# Nanobody swaps against a YCII-related domain-containing protein

The target, a YCII-related domain-containing protein: MTRWAVVFEDTPGMLVHRRKFGGEHIAYLEKNSDKILVGGGLRPVPDAPFVGGLWIVEAETYDEVVQLVLEDPYFCPDHRRFKIFFWGKAIDKEVTI

The starting nanobody, numbered sequentially along its chain: QVQLQESGGGLVQPGGSLRLSCAASGRLSGDYATSWFRQAPGKEREFVAVALRLSGRTFYADSVQGRFTVSRDDAKNTVYLQMNSLKPEDTAVYYCAILEARPGKTTETYWGQGTQVTVSS

Predicted structure:
Amino acid sequence: MTRWAVVFEDTPGMLVHRRKFGGEHIAYLEKNSDKILVGGGLRPVPDAPFVGGLWIVEAETYDEVVQLVLEDPYFCPDHRRFKIFFWGKAIDKEVTI
Amino acid sequence: QVQLQESGGGLVQPGGSLRLSCAASGRLSGDYATSWFRQAPGKEREFVAVALRLSGRTFYADSVQGRFTVSRDDAKNTVYLQMNSLKPEDTAVYYCAILEARPGKTTETYWGQGTQVTVSS
């Protein structure tokens, strides 16, 4: 089983989409929490609007990770782009976030 | 590198039908989704429909659910939007867009130039 990082990069127009679909997005993350192990929003400073997001995903293939992104209610090709990287924990210490 | 050409727009009466086509030229080696969007005068561009390449699943905006159908012909690099039971509210410029994704690269969205659909008596 392979781990991946998904980095989302948003334009300001994504803020409207986030407001419309926030509840559905949270439900989607909960439904898929066996694969989307951690998900959260990115801000440049603590009180700023969101500019993106970060997921840590466990999935067998790149194609599977892309499908998880595309089926998310937050999918928005007008205002959200993403990058997908292979990812690995550097140390074995267990963490709770 | 990739160019999209929409066609099939025009003037139609309420209740009528149109079929839009989106033909892609150039190489597509990471095409994961083809979408349709529309933009009415004075409004922001809005999502209409999407076809996912790998699963074949389709999704629709609530406003068009049950009236519009998206399909793909991968041999022709063409995506279609069948629009039935058209209403004046469907009047807009319709755009197709292709999402390209590759490992380690920011996704790219390629947009067509748009085709006008006018629903009027």
């Amino acid at each position: 089983m392979t781990r991946w990082a998904v980095v989302f990069e948003d334009t300001p127009g994504m803020l409207v989409h986030r407001r419309k679909f926030g509840g559905e997005h949270i439900a989607y993350l909960e439904k898929n929490s066996d694969k989307i192990l951690v998900g959260g929003g990115l801000r440049p400073v603590p009180d700023a609007p969101f500019v993106g997001g970060l997921w840590i995903v466990e999935a067998e293939t790149y194609d599977e990770v892309v499908q998880l992104v595309l089926e998310d209610p937050y999918f928005c090709p007008d205002h959200r782009r993403f990058k997908i990287f292979f990812w690995g924990k550097a140390i074995d210490k267990e963490v709770t976030i | 590198q990739v160019q999209l050409q929409e066609s099939g727009g025009g003037l139609v009466q309420p209740g009528g039908s149109l079929r839009l086509s989106c033909a892609a030229s150039g190489r597509l080696s990471g095409d994961y989704a083809t979408s349709w969007f529309r933009q009415a005068p004075g409004k922001e561009r809005e999502f209409v429909a999407v076809a996912l390449r790998l699963s074949g699943r389709t999704f629709y905006a609530d406003s068009v659910q049950g009236r519009f159908t998206v399909s793909r012909d991968d041999a022709k690099n063409t995506v279609y939007l069948q629009m039935n039971s058209l209403k004046p509210e469907d009047t807009a410029v319709y755009y197709c867009a292709i999402l390209e994704a590759r490992p380690g690269k920011t996704t790219e969205t390629y947009w067509g130039q748009g085709t006008q659909v006018t629903v009027s008596s």

All structures and binding outcomes here are computed predictions, not measurements.

## G to R at position 104, T to N at position 109

How do these CDR3 swaps fare? The candidate comes out far behind in the prediction, with no reliable pose. The original G104 pairs backbones with target I84, while T109 only grazes target P77. Arginine may disrupt that pairing, though neither swap is tested alone.

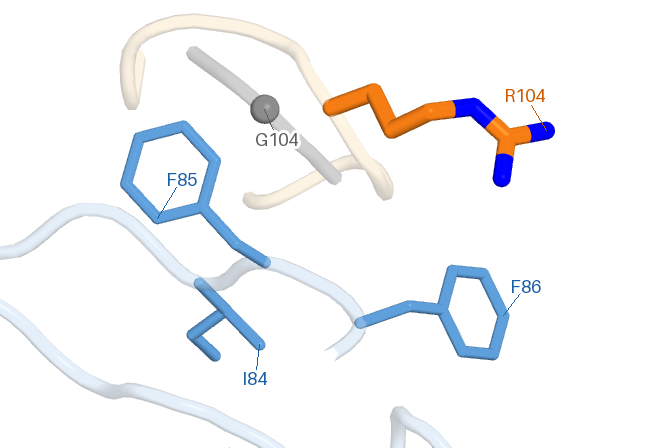
G to R at position 104 near target I84, F85 and F86, with the old side chain gray, the new orange and the target blue. In every panel, a dashed line is a polar contact in that particular model; a bond that most other predictions lack is treated as absent in the text.

## T to S at position 107

What does removing a CDR3 methyl group do? It is predicted to boost binding greatly, giving a new working design. Serine keeps threonine's packing and hydrogen bonds with target F82 but drops a backbone bond to R81. These contacts do not explain the gain.

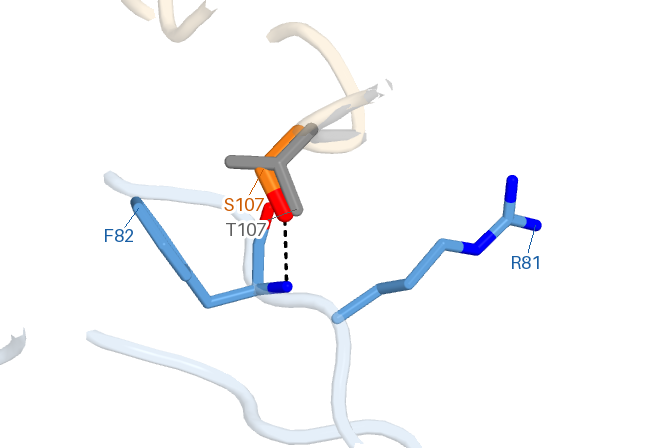
T to S at position 107, beside target R81 and F82.

## A to Y at position 33

Does a ring in CDR1 help? This candidate falls behind in the prediction. Alanine brushes target L70, whereas tyrosine hydrogen-bonds to D63 and rests against V66. However, binder L52 and R57 lose packing on target E71, and L99 on target F75, perhaps outweighing the additions.

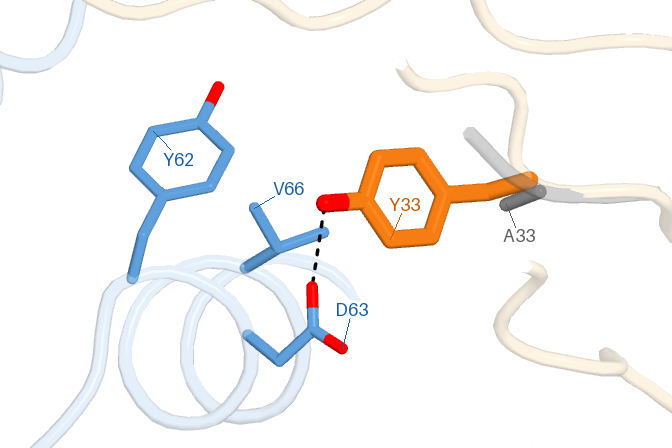
A to Y at position 33 near target Y62, D63 and V66, with the old binder overlaid on the new pose.

## S to E at position 55, R to S at position 57

What follows from making CDR2 more negative? Predicted binding diminishes sharply. Binder position 55 loses its hydrogen bond to target Q67, and position 57 its salt bridge to E71. The new charge probably suits this acidic helix poorly.

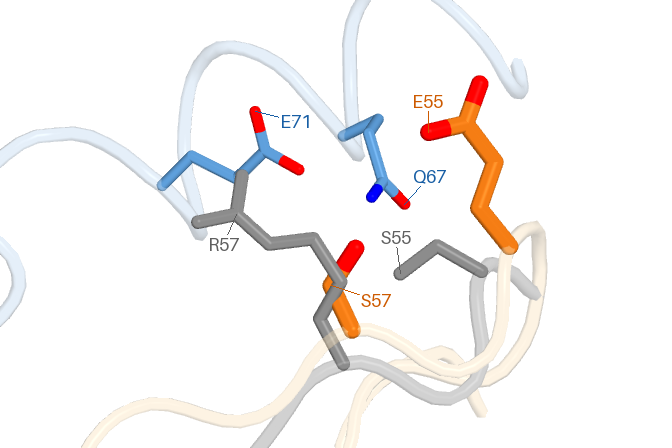
S to E at position 55 and R to S at position 57, with target Q67 and E71.

## L to N at position 99

Can this CDR3 position turn polar? The candidate lands far behind in the prediction. Leucine nestles against target L70, F75 and F82, while asparagine merely skims L70 and F75. An amide seems a poor partner for this hydrophobic patch.

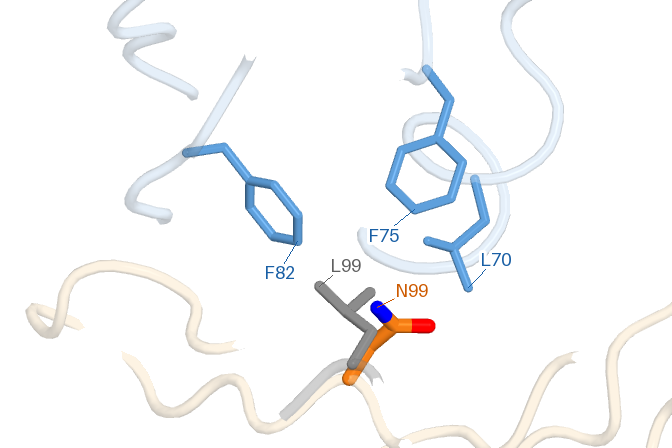
L to N at position 99, among target L70, F75 and F82.

## L to Y at position 52, S to D at position 55

How does this CDR2 pair compare? It comes out ahead in the prediction and becomes the working design. Leucine lies against target L70 and E71; tyrosine covers Q67 and L70 and hydrogen-bonds to E71. Binder D55 keeps serine's bond to target Q67, which binder R57 now also bonds. This polar network plausibly helps, though the credit cannot be divided.

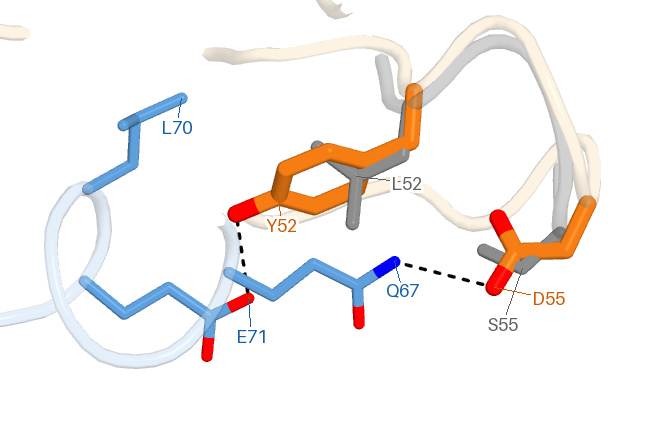
L to Y at position 52 and S to D at position 55 near target Q67, L70 and E71, with the old binder overlaid on the new pose.

## L to F at position 99

What about a larger hydrophobic residue here? It is predicted to diminish binding greatly. Leucine now touches target L70 and F82; phenylalanine keeps L70 but trades F82 for F75 and P77. Shape apparently matters as well as hydrophobicity.

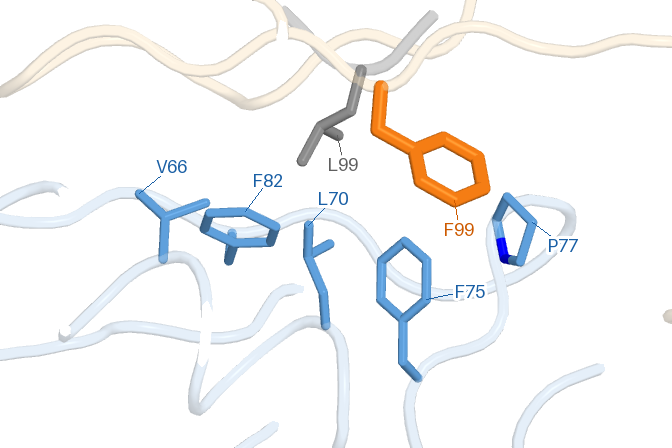
L to F at position 99, with target V66, L70, F75, P77 and F82.

## K to L at position 105, S to R at position 107

What happens when CDR3's positive charge moves along the loop? The candidate drops far behind in the prediction, and its pose is uncertain. Binder K105 only skirts target F82 and K83, but S107 bonds to F82's backbone. Arginine may be unwelcome near target R81 and K83, though either swap could be responsible.

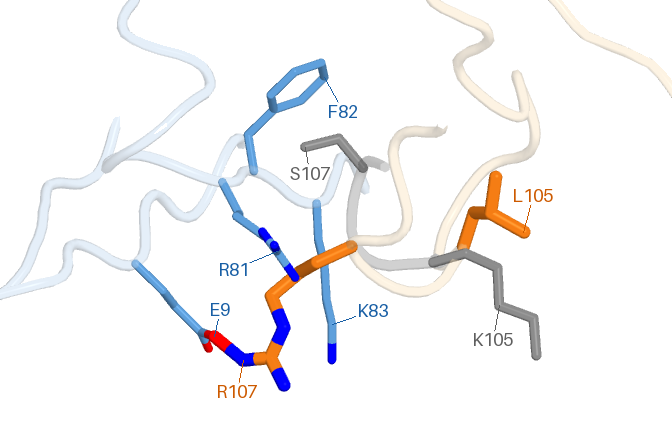
K to L at position 105 and S to R at position 107, near target E9, R81, F82 and K83.

## T to S at position 106

Does this CDR3 methyl group matter? Predicted binding stays about level, and the working design keeps threonine. It leans on target R81 and K83, serine only on K83, so the R81 contact seems dispensable.

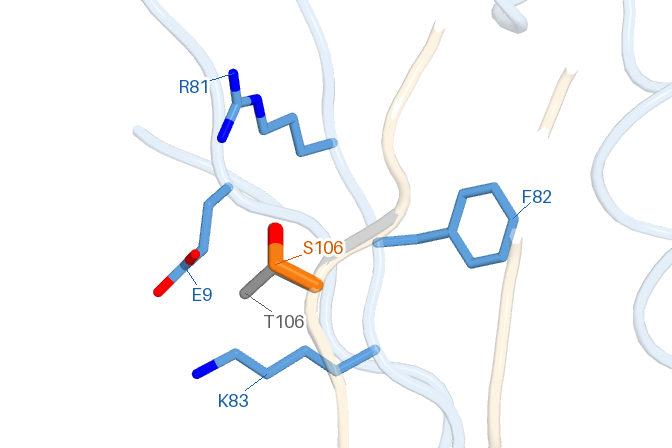
T to S at position 106, near target E9, R81, F82 and K83.

## A to Y at position 33, L to I at position 54

How does Y33 fare with a CDR2 swap alongside? The pair is predicted to boost binding, and both join the working design. Where alanine grazes target L70, tyrosine packs against L70 and V66 and hydrogen-bonds to D63. Isoleucine also sits more closely on D63 than leucine does, although binder D55 now nears that like charge. Y33's earlier setback suggests that its value depends on its neighbors.

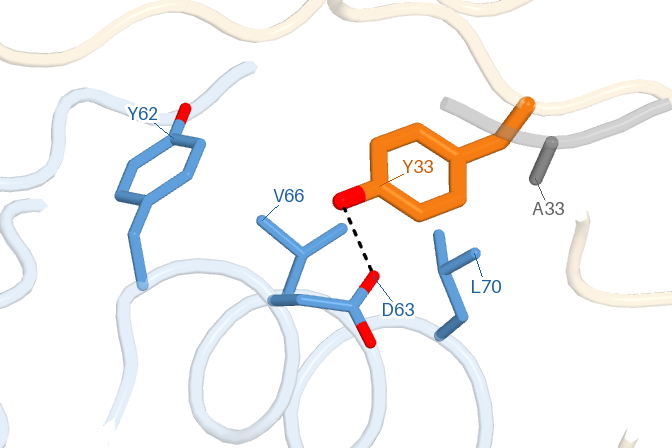
A to Y at position 33, with target Y62, D63, V66 and L70.

## Y to L at position 52, D to V at position 55

Can aliphatic side chains serve here? The prediction puts them far behind. Binder L52 retains packing on target Q67 but loses E71, and both binder positions 55 and 57 stop bonding to Q67. Losing the polar network probably outweighs any relief from repulsion by target D63.

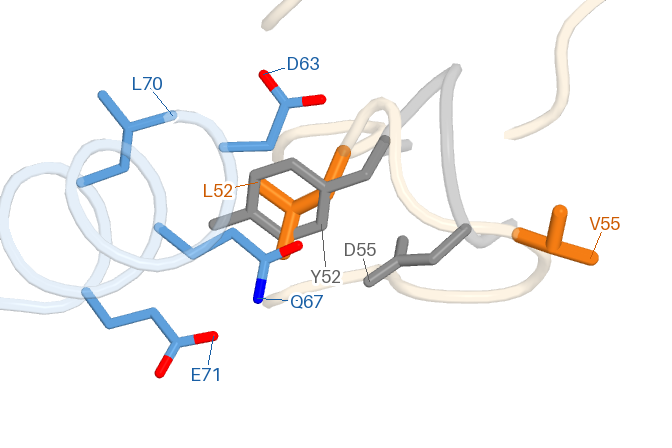
Y to L at position 52 and D to V at position 55, with target D63, Q67, L70 and E71.

## G to A at position 104

Is there room for a methyl group? The candidate roughly ties in the prediction, so glycine stays. Alanine preserves the backbone bond to target I84 and adds contact with F85, suggesting that a small side chain fits.

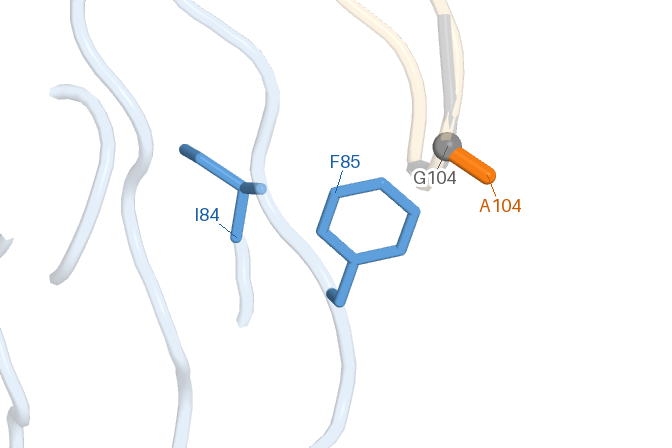
G to A at position 104, beside target I84 and F85.

## Y to N at position 52

Can an amide replace the ring? This swap is predicted to diminish binding. Asparagine gives up tyrosine's packing and its bond to target E71. It bonds to target Q67 instead, while binder D55 and R57 stop doing so. Polarity without tyrosine's reach seems insufficient.

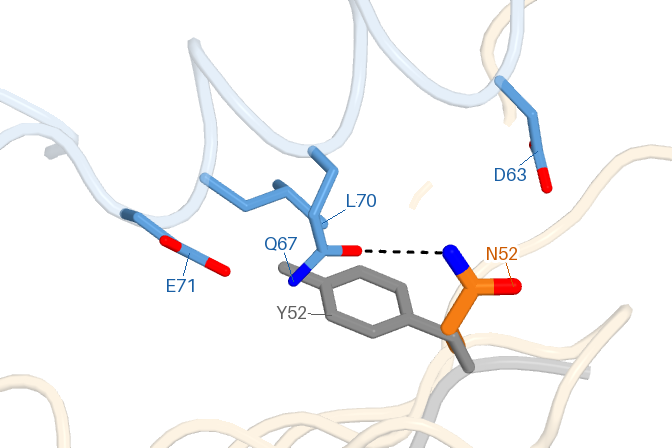
Y to N at position 52, near target D63, Q67, L70 and E71.

## D to H at position 55, S to I at position 107

How do these bulkier residues fare? They come out behind in the prediction. Histidine loses aspartate's bond to target Q67. Isoleucine keeps the backbone pairing with target F82 but lacks serine's hydroxyl bond, and binder L99 and A101 slip off F82. Either change could account for the decline.

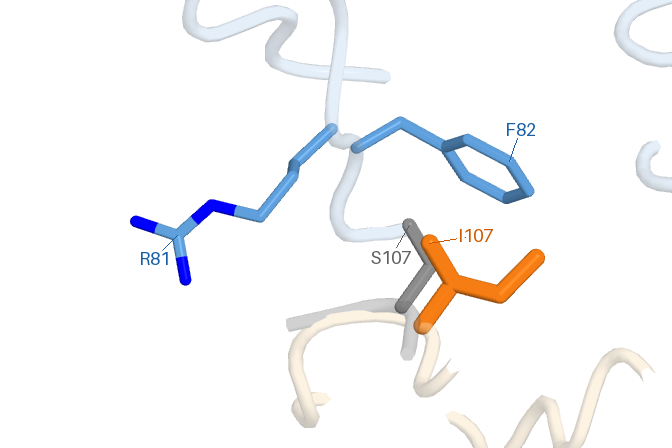
S to I at position 107, beside target R81 and F82.

## Y to R at position 52, T to Y at position 106

What do arginine in CDR2 and tyrosine in CDR3 bring? Predicted binding diminishes steeply. Binder R52 abandons target Q67 and E71 for a salt bridge with D63, while binder I54 loses target D63 and binder D55 loses target Q67. Y106 extends threonine's packing to target E9 and F82. The disturbance to CDR2 may outweigh these additions.

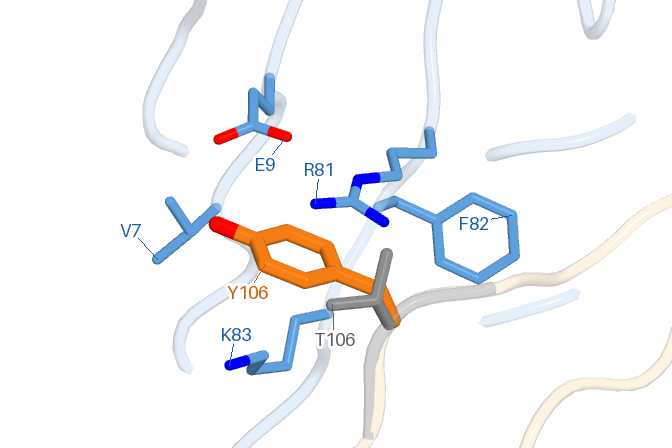
T to Y at position 106, with target V7, E9, R81, F82 and K83.

## Y to Q at position 33, Y to F at position 52

Are these tyrosines replaceable? The candidate trails in the prediction. Binder Q33 keeps target L70 but loses V66 and the D63 bond. F52 packs against target Q67 and L70 but has no hydroxyl for E71. The tyrosine hydrogen bonds may matter, though their separate contributions are unresolved.

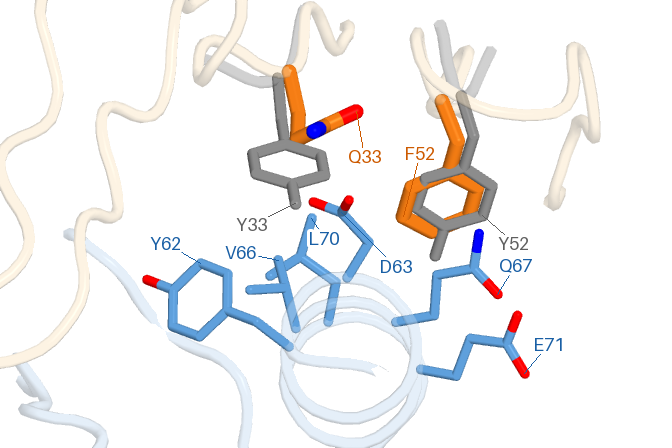
Y to Q at position 33 and Y to F at position 52, with target Y62, D63, V66, Q67, L70 and E71.

## L to I at position 99, S to T at position 107

What do these conservative CDR3 swaps do? Predicted binding hardly moves, and neither is kept. Binder I99 trades target L70 and F82 for F75, while T107 reproduces serine's contacts with F82. Serine's earlier advantage may depend on context, or isoleucine may offset its loss.

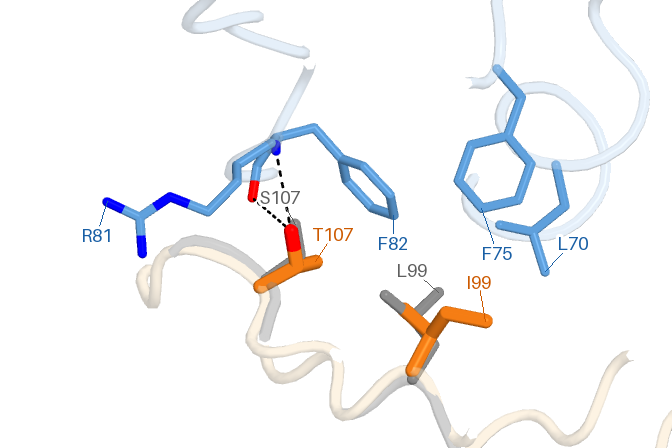
L to I at position 99 and S to T at position 107, with target L70, F75, R81 and F82.

## F to E at position 59

Can this CDR2 ring become an acid? The candidate comes out far behind in the prediction. Phenylalanine rests on target E71, whereas glutamate finds no lasting contact, possibly because like charges repel. Binder Y33 also loses target D63 and V66, with binder Y32 taking over at D63.

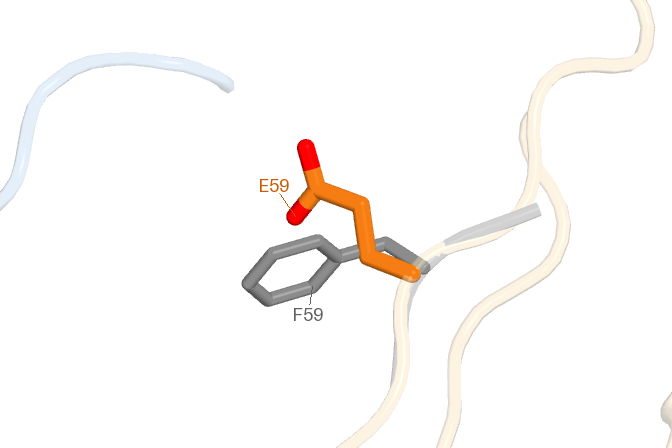
F to E at position 59, with the old binder overlaid on the new pose and no target residue near enough to draw.

## I to R at position 54, S to F at position 107

How does this pair of large side chains fare? It is predicted to diminish binding severely. Binder R54 loses isoleucine's contact with target D63 and forms no salt bridge. F107 reaches target V66 and keeps the F82 backbone pairing, but lacks the hydroxyl bond, and binder L99 leaves F82. Crowding may contribute.

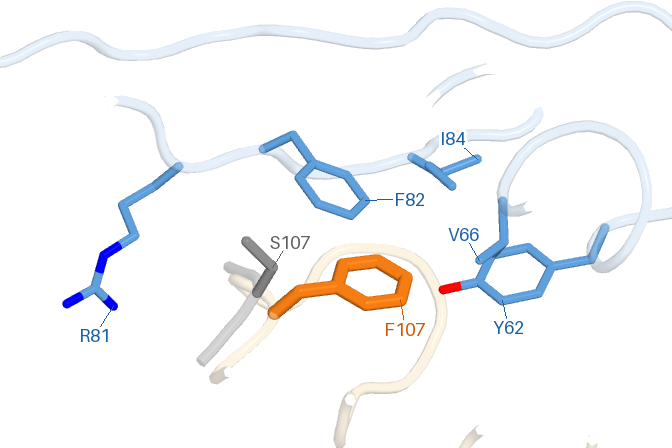
S to F at position 107, with target Y62, V66, R81, F82 and I84.

## What the predictions favor

The best design carries Y33, Y52, I54, D55 and S107, and comes out far ahead of the start in the prediction, with a confidently modelled interface: QVQLQESGGGLVQPGGSLRLSCAASGRLSGDYYTSWFRQAPGKEREFVAVAYRIDGRTFYADSVQGRFTVSRDDAKNTVYLQMNSLKPEDTAVYYCAILEARPGKTSETYWGQGTQVTVSS

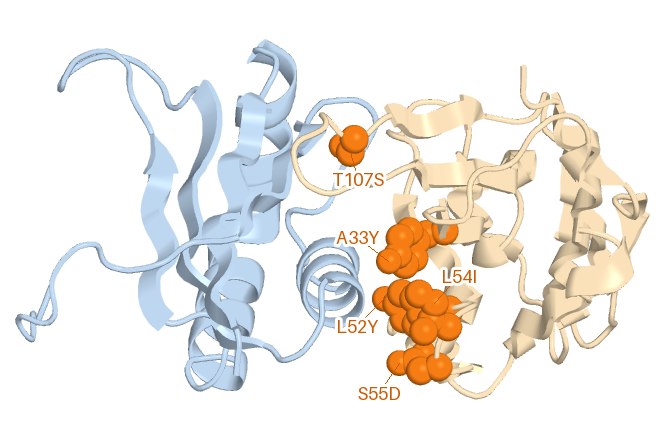
The final complex, with the target pale blue, the binder pale orange and side chains that differ from the start as orange spheres.

Along the target helix containing D63, Q67 and E71, the predictions favor packing combined with hydrogen bonds. Binder Y52 and D55 form a polar network, R57 supplies a salt bridge, and F59 covers target E71. Y33 is favored alongside I54 once Y52 and D55 are present.

At the target strand from R81 to I84, they favor backbone pairing through small binder residues: glycine or alanine at 104, and serine, or sometimes threonine, at 107. Position 106 accepts either threonine or serine. The nearby hydrophobic patch suits a branched aliphatic residue at binder position 99. Untested binder R45 and E108 form modelled salt bridges with target D78 and R81.

The predictions disfavor asparagine or phenylalanine at binder position 99, glutamate at 59, and swaps that dismantle the bonds to target Q67 and E71. Bulky residues at 104 or 107 also look risky, although they appear only in paired swaps.